# Side-chain replacements in a nanobody against a DUF4160 protein

A loop tyrosine, offering a broad aromatic face amid polar and acidic neighbours, marks the site considered here on a DUF4160 domain-containing protein from Bacteroidota. Every structure described, and every gain, loss or tie in binding, was computed rather than measured.

Target sequence: MPTISIIDSIKIDVYSREHPPPHFHAIYAEYEELIIISTLETYQGELPKTQRKKVIKWAKGREDILLENFKRLNPRL

Starting nanobody (VHH) sequence: EVQLLESGGGEVQPGGSLRLSCAASGFTISKNAMSWYRQAPGKQREWVSTIIQRGWTAYAESVKGRFTISRDNAKNTLYLQMSSLRAEDTAVYYCAKLLSLREMGSGDGQFYWGQGTLVTVKP

A model of the two together, with the target as the first chain:
């Protein structure tokens, strides 16, 4: 399943057939931001500031779990 | 219209160096994540390096310490400095820009690609 969590209507997804660096997707309404797992910096896109803060707060401390999921879904990387 | 034009490939002896360039037009390179990929004959395209908007860089393990990604924002050009080249580095090297999220389906990672530039490391 690509969805790792749902936080206040924000979908956190990790997909197969992705490209490095390891990242996850945060999706809220028409917004989508790709976030680098190791740094929590923006890879591409954006979220509204309130939603981005919630995503970053949730992701801190979960970088290892997110990376494990990314590696499991993208084993050739 | 997005265009990516790689140059700087060629033949080199093992241990040698090359600098690849990717001239970008139709977008601002410093506002986008930019990557280098390579494809050896008969192999799948593999990631080499990425630089993001804020200037963070990442590298594939196989090239760490030997390759450096950089950009010149005034020239709108991406670079890959390659050193200590090995036979396994022989490939067509591609510059890549991630498509905007409106241009792809939700959750899809797709790129604009350049034409590629061939790097051959002699045996």
């Amino acid at each position: 399943m690509p969805t790792i969590s749902i936080i206040d209507s924000i979908k956190i997804d990790v997909y197969s057939r992705e490209h490095p660096p390891p990242h996850f997707h945060a999706i809220y309404a028409e917004y989508e931001e790709l976030i680098i797992i190791s740094t929590l910096e923006t890879y591409q896109g954006e979220l509204p500031k309130t939603q981005r803060k919630k995503v970053i707060k949730w992701a801190k401390g979960r970088e290892d779990i997110l990376l494990e999921n990314f590696k499991r879904l993208n084993p050739r990387l | 219209e997005v265009q990516l034009l790689e140059s700087g490939g060629g033949e080199v002896q093992p241990g040698g160096s090359l600098r690849l360039s990717c001239a970008a037009s139709g977008f601002t390179i410093s506002k986008n994540a930019m990557s280098w990929y390579r494809q050896a004959p008969g192999k799948q395209r593999e990631w080499v390096s990425t630089i993001i908007q804020r200037g963070w860089t990442a590298y594939a393990e196989s090239v760490k310490g030997r390759f450096t990604i950089s950009r010149d924002n005034a020239k709108n050009t991406l670079y890959l400095q390659m050193s200590s080249l090995r036979a396994e580095d022989t490939a067509v090297y591609y510059c890549a820009k991630l498509l905007s999220l409106r241009e792809m389906g939700s959750g899809d990672g797709q790129f604009y690609w350049g034409q590629g530039t061939l790097v051959t490391v002699k045996p």

Numbering runs sequentially along each chain, without an antibody scheme. In the starting model, the tyrosine, target Tyr43, lay against binder Ala33 and Ile52, from the binding loops CDR1 and CDR2. CDR3 reached target His19, Glu32, Leu34 and Gln44. Each variant was built on the working design, the best so far, which was initially this starting sequence.

## 1. Arg54→His, Trp56→Ser and Phe111→Asn

This variant's predicted binding was weaker than that of the working design. In CDR2, Arg54 had formed a salt bridge with target Glu41, and Trp56 had covered target Thr39 and Glu41. In CDR3, Phe111 had rested on target His19. The replacements removed a positive charge and two large nonpolar surfaces together, and no reliable complex emerged to separate their effects.

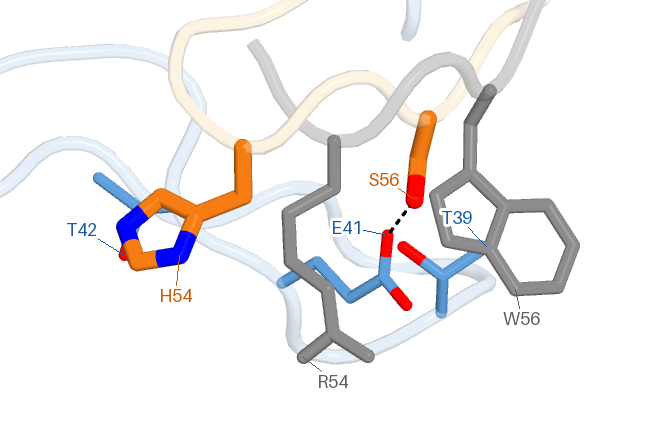
Trp56→Ser and Arg54→His are shown with old side chains in gray, new ones in orange, and target Thr39, Glu41 and Thr42 in blue. Here and below, any dashes link polar atoms that lie close in one sampled model; the text follows the consensus of the predictions, so the two can differ.

## 2. Arg54→Trp

Assessed against the target, Arg54→Trp gave a loss in computed affinity. Tryptophan is bulky and neutral, so it could not reproduce arginine's salt bridge to target Glu41. Either property might explain the loss, although the variant's position on the target was uncertain.

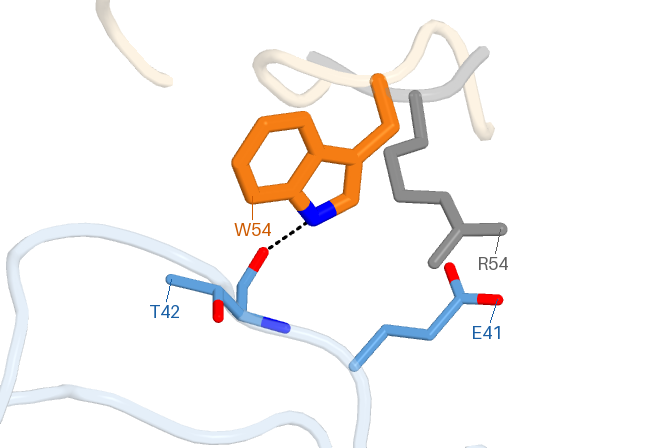
Arg54→Trp is shown beside target Glu41 and Thr42.

## 3. Arg54→Asn, Leu101→Ile and Ser106→Leu

The resulting nanobody was predicted to be a looser binder than the working design. Besides removing the charge facing target Glu41, it altered two CDR3 residues: Leu101, which had lain against target Glu32 and Leu34, and Ser106, which had grazed target Tyr15. The complex was poorly defined, and no single replacement could be blamed.

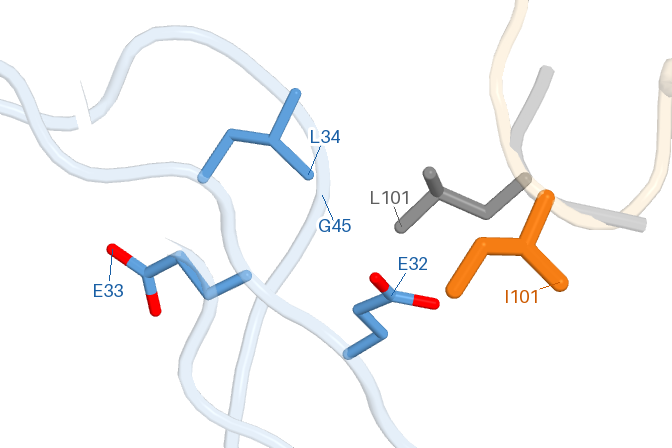
Leu101→Ile is overlaid on the earlier pose near target Glu32, Glu33, Leu34 and Gly45.

## 4. Ser35→Thr, Leu101→Val and Phe111→Tyr

For this variant, binding was expected to be weaker than the working design's. Binder Ser35 had only brushed target Tyr43. Valine at 101 might fall short of target Glu32 and Leu34, while tyrosine at 111 added a hydroxyl to the ring that had met target His19. Without a dependable model or separate replacements, the cause remained open.

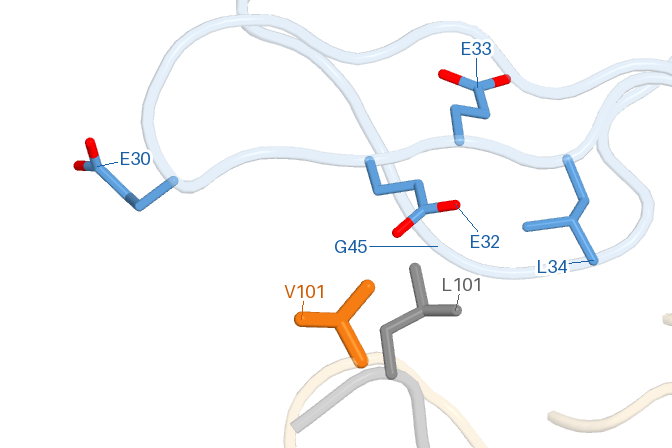
Leu101→Val is overlaid on the earlier pose near target Glu32, Leu34 and Gly45.

## 5. Thr50→Glu

Modelled binding of the Thr50→Glu variant was weaker than that of the working design. Thr50, in CDR2, had sat against target Pro21. The variant could not be placed reliably, but a longer, charged side chain plausibly suited that nonpolar ring poorly. The starting sequence remained the working design.

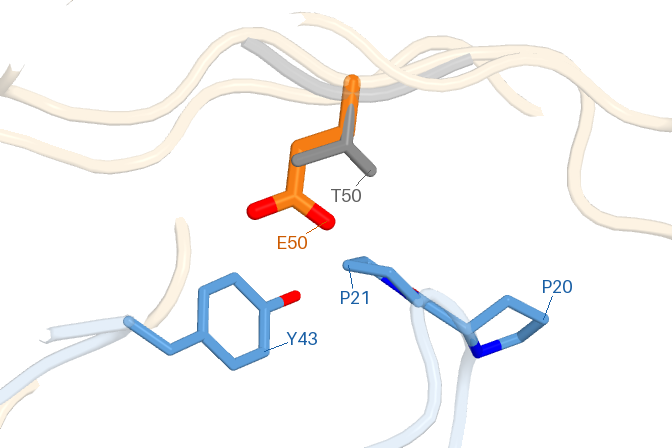
Thr50→Glu is overlaid on the earlier pose beside target Pro20, Pro21 and Tyr43.

## 6. Ile52→Leu, Gln53→Arg and Trp56→Thr

These CDR2 replacements gave a large gain in predicted affinity, and all were carried forward. Leu52 kept isoleucine's contacts with target Ile36 and Tyr43 and added Glu41. Whereas Gln53 had lacked a steady partner, the longer Arg53 lay against target Thr42 and hydrogen-bonded to the backbone of target Gly45. Thr56 gave up tryptophan's contact with target Thr39 but stayed against Glu41 and hydrogen-bonded to it.

Elsewhere, binder Asn32 gained a hydrogen bond to target Gln44, binder Leu101 touched that same residue, and binder Ala58 met target Pro21. The new contacts apparently outweighed the accompanying loss of the Arg54 salt bridge, though the credit belonged to the replacements jointly.

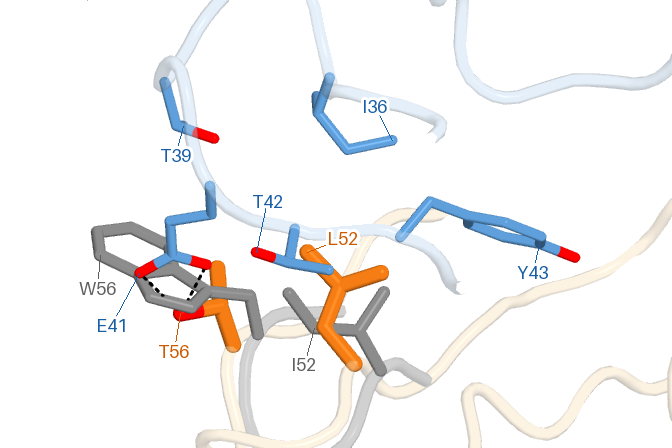
Ile52→Leu and Trp56→Thr are shown with target Ile36, Thr39, Glu41, Thr42 and Tyr43.

## 7. Arg53→Leu, Arg102→Trp and Phe111→Ala

This combination produced a far looser predicted binder than the new working design. Arg102, in CDR3, had contacted target Tyr15 and His25 and formed a salt bridge with Glu32. The replacements removed that charge, the side-chain donor to target Gly45 and the ring against target His19. Any could have mattered, and no trustworthy arrangement was obtained.

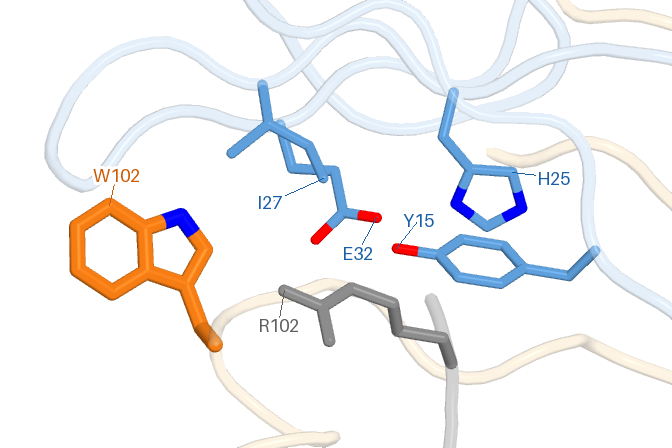
Arg102→Trp is overlaid on the earlier pose among target Tyr15, His25, Ile27 and Glu32.

## 8. Ser106→His

With Ser106→His, binding was expected to be much weaker than the working design's. Serine had contacted target Arg17; histidine instead met target Tyr15 and Ile27 and hydrogen-bonded to Glu32. Binder Asn32 and the Ala33 backbone lost their hydrogen bonds to target Gln44, the binder's Leu99 backbone gained one, and Leu101 left target Gly45. Accommodating histidine at this new location may have cost more than its contacts returned.

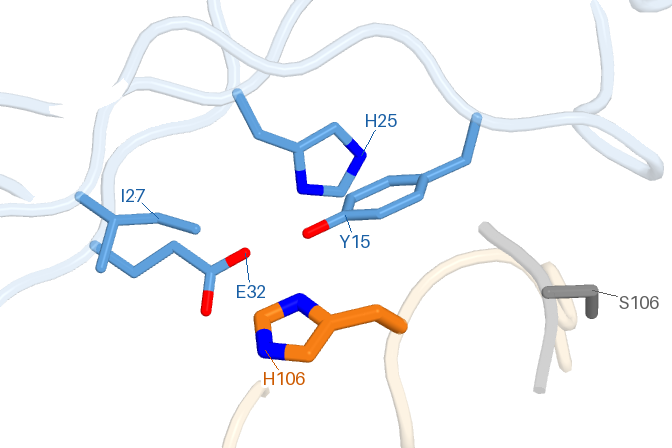
Ser106→His is shown near target Tyr15, His25, Ile27 and Glu32, with the old binder overlaid on the new pose.

## 9. Leu98→Thr

Computed binding of the Leu98→Thr variant was far weaker than that of the working design. This CDR3 leucine had nestled against target Tyr43 and Gln44. Threonine, shorter and more polar, probably could not cover the same surface, although the model was too uncertain to show its contacts.

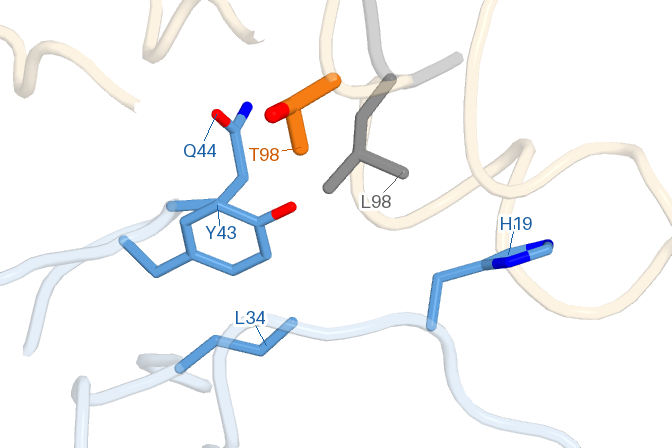
Leu98→Thr is shown with target His19, Leu34, Tyr43 and Gln44.

## 10. Thr50→Met, Arg53→His and Arg102→Lys

This variant showed a large loss in predicted affinity. Methionine added bulk where threonine had met target Pro21, and histidine lacked arginine's reach toward target Gly45. Lysine retained a charge for target Glu32 but lacked the flat guanidinium group. No well-defined complex emerged, and these effects could not be separated.

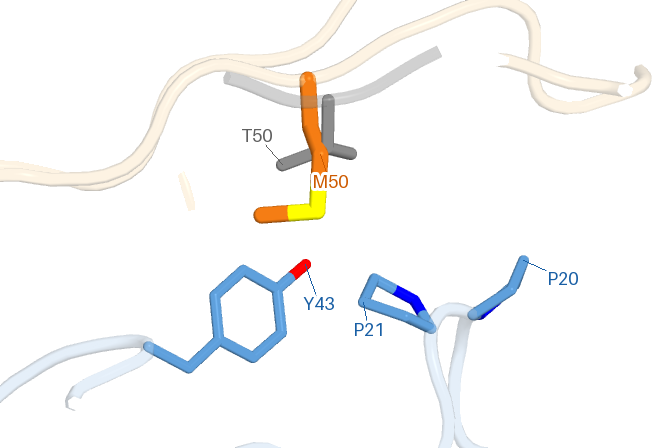
Thr50→Met is shown beside target Pro20, Pro21 and Tyr43.

## 11. Lys31→Gln, Leu101→Met and Asp108→Trp

The resulting nanobody was modelled as a much looser binder than the working design. Lys31 had skimmed target Gln44, Leu101 had fitted against target Glu32, Leu34, Gln44 and Gly45, and Asp108 had met target Arg17 and Glu18. None of the new residues held a steady contact, and the CDR1 hydrogen bonds to Gln44 disappeared. Any relief of repulsion between Asp108 and target Glu18 was apparently outweighed.

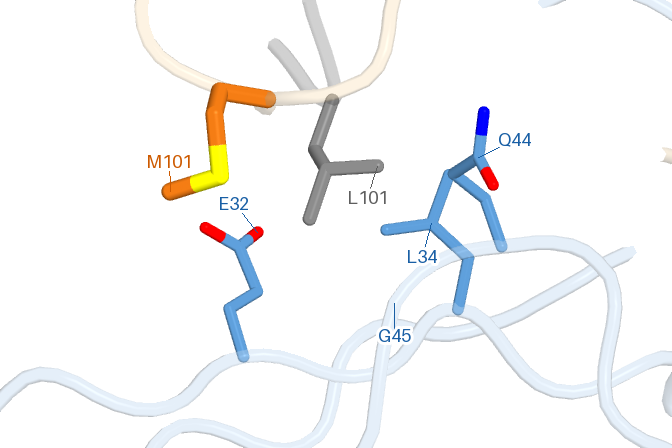
Leu101→Met is shown with target Glu32, Leu34, Gln44 and Gly45.

## 12. Ser35→Met

For Ser35→Met, expected binding was far weaker than the working design's. Methionine in CDR1 pressed against target Tyr43, which serine had scarcely reached. However, target Gln44 exchanged its hydrogen bonds with binder Asn32 and Ala33 for one with Leu99, and binder Arg102 left target Tyr15. The added bulk may have disturbed the surrounding fit.

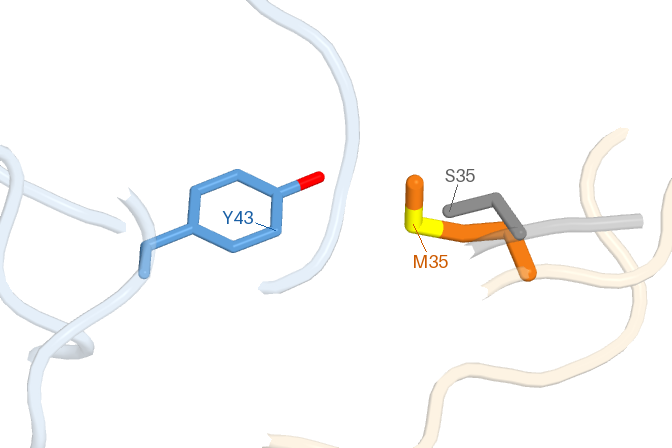
Ser35→Met is shown beside target Tyr43.

## 13. Arg102→Asp

Predicted binding of the Arg102→Asp variant was much weaker than that of the working design. Aspartate kept none of arginine's contacts with target Tyr15, His25 and Glu32. Binder Leu101 also left target Leu34, and the CDR1 hydrogen bonds to target Gln44 were lost. A short, negative side chain probably could neither reach the aromatic rings nor comfortably approach the glutamate.

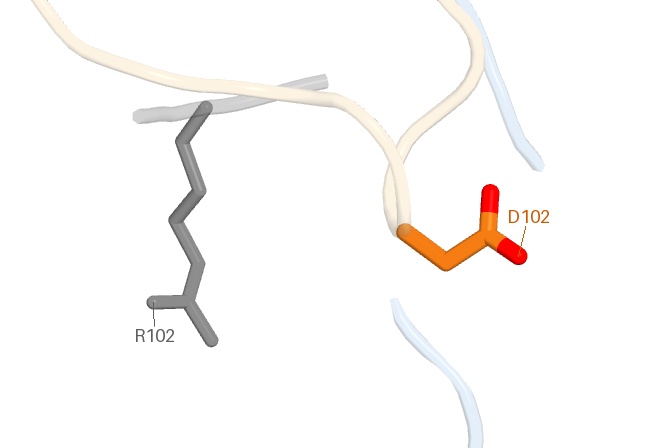
Arg102→Asp is shown with the old binder overlaid on the new pose and no target residue near enough to draw.

## 14. Ser100→Pro

Ser100→Pro gave a gain in computed affinity and joined the working design. Serine had made no steady contact, and proline only grazed target Gln44, but the binder shifted. Its framework Tyr37 now met target His19 and hydrogen-bonded to the backbone of target Pro20, while its Ala58 left target Pro21. Proline restricts backbone motion and may have favored a suitable CDR3 shape.

Target Gln44 again traded its CDR1 hydrogen bonds for one with the binder's Leu99 backbone. That exchange alone therefore could not explain the earlier losses.

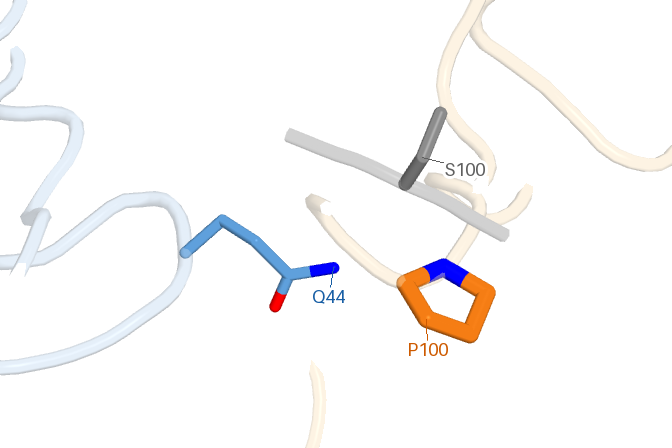
Ser100→Pro is shown beside target Gln44.

## 15. Ser106→Pro

Ser106→Pro yielded about as tight a predicted binder as the working design. Proline rested against target Arg17, which serine now touched only lightly. The closer contact brought no evident benefit, and serine was retained.

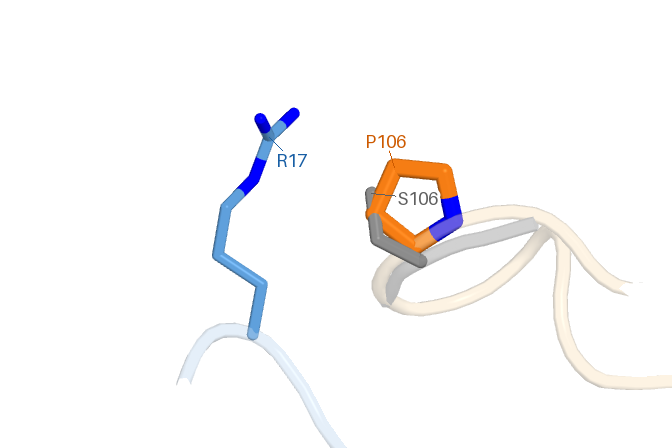
Ser106→Pro is shown beside target Arg17.

## 16. Ser106→Tyr

For Ser106→Tyr, binding was expected to be on par with the working design's, so serine again stayed. Tyrosine extended serine's light contact into packing against target Met1 and Arg17. Size alone thus seemed not to explain the histidine result, which had involved different partners and a binder lacking Pro100.

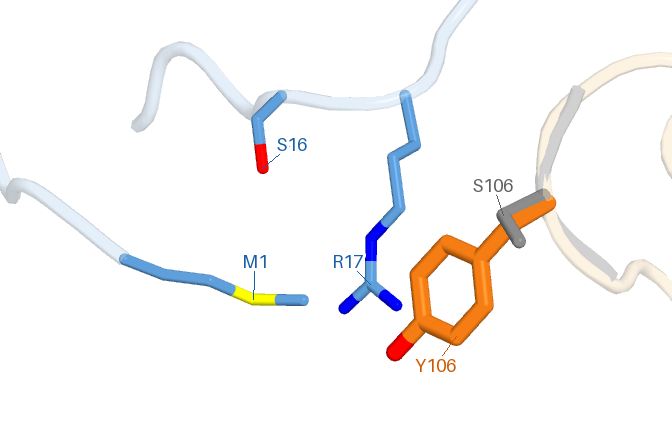
Ser106→Tyr is shown with target Met1, Ser16 and Arg17.

## 17. Phe111→Val

Modelled binding of the Phe111→Val variant was far weaker than that of the working design. Valine still touched target His19, but the binder moved: Tyr37 lost target His19 and Pro20, and Leu101 lost target Gln44. New contacts from binder Ala58 and Leu98 did not compensate. The phenyl ring may have supported the fit around His19 in a way that a smaller side chain could not.

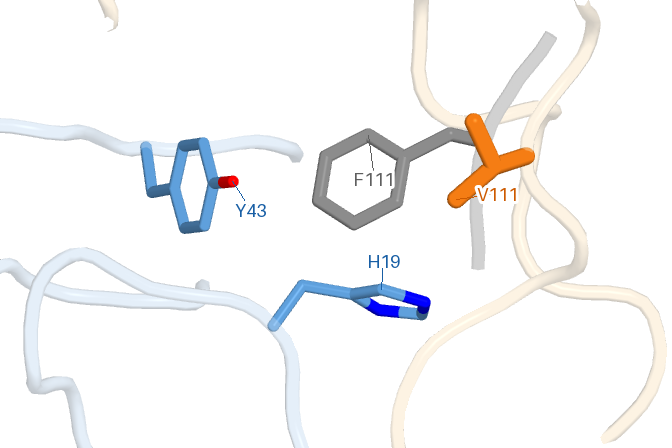
Phe111→Val is shown with target His19 and Tyr43.

## 18. Leu98→Tyr

Leu98→Tyr brought a large loss in predicted affinity. Tyrosine kept leucine's contacts with target Tyr43 and Gln44 and added His19 and Leu34. Yet the binder shifted, separating Tyr37 from target His19 and Pro20, and Leu52 from target Glu41. Together with the threonine result, this suggested a space suited to a medium-sized nonpolar side chain.

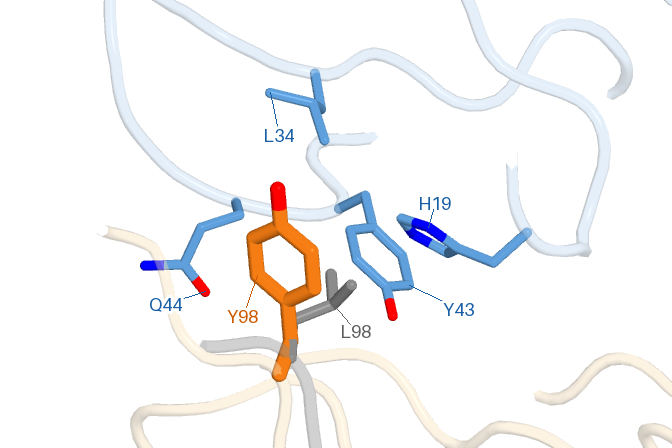
Leu98→Tyr is shown with target His19, Leu34, Tyr43 and Gln44.

## What this target wants from a binder

The best design carried Ile52→Leu, Gln53→Arg, Trp56→Thr and Ser100→Pro. It was predicted to bind far better than the start, with a confidently modelled interface.

Final sequence: EVQLLESGGGEVQPGGSLRLSCAASGFTISKNAMSWYRQAPGKQREWVSTILRRGTTAYAESVKGRFTISRDNAKNTLYLQMSSLRAEDTAVYYCAKLLPLREMGSGDGQFYWGQGTLVTVKP

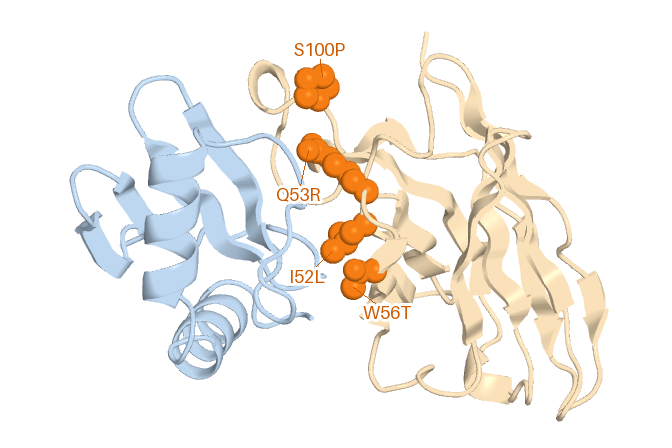
The final complex is shown with the target in pale blue, the binder in pale orange and side chains differing from the start as orange spheres.

Along the target's Glu41–Gly45 loop, the predictions favored nonpolar packing combined with hydrogen bonds: binder Leu52, Arg53 and Thr56 as a set, with Leu98 against target Tyr43 and Gln44. Around target His19, Pro20 and Pro21, they favored aromatic Phe111 and small, uncharged Thr50, alongside framework Tyr37 and Trp47, which were never varied.

Within CDR3, they favored proline at 100 and arginine at 102, although the latter was not among the final model's main contacts. Leu101 covered target Glu32 and Leu34 but was never replaced alone. Position 106 accepted proline or tyrosine without benefit.

The predictions argued against acidic residues at binder positions 50 and 102, methionine at 35, tryptophan at 54, histidine at 106, valine at 111, and threonine or tyrosine at 98, each in the background tested. Overall, they favored side chains that suited the fit of the whole interface over those that merely added contacts of their own.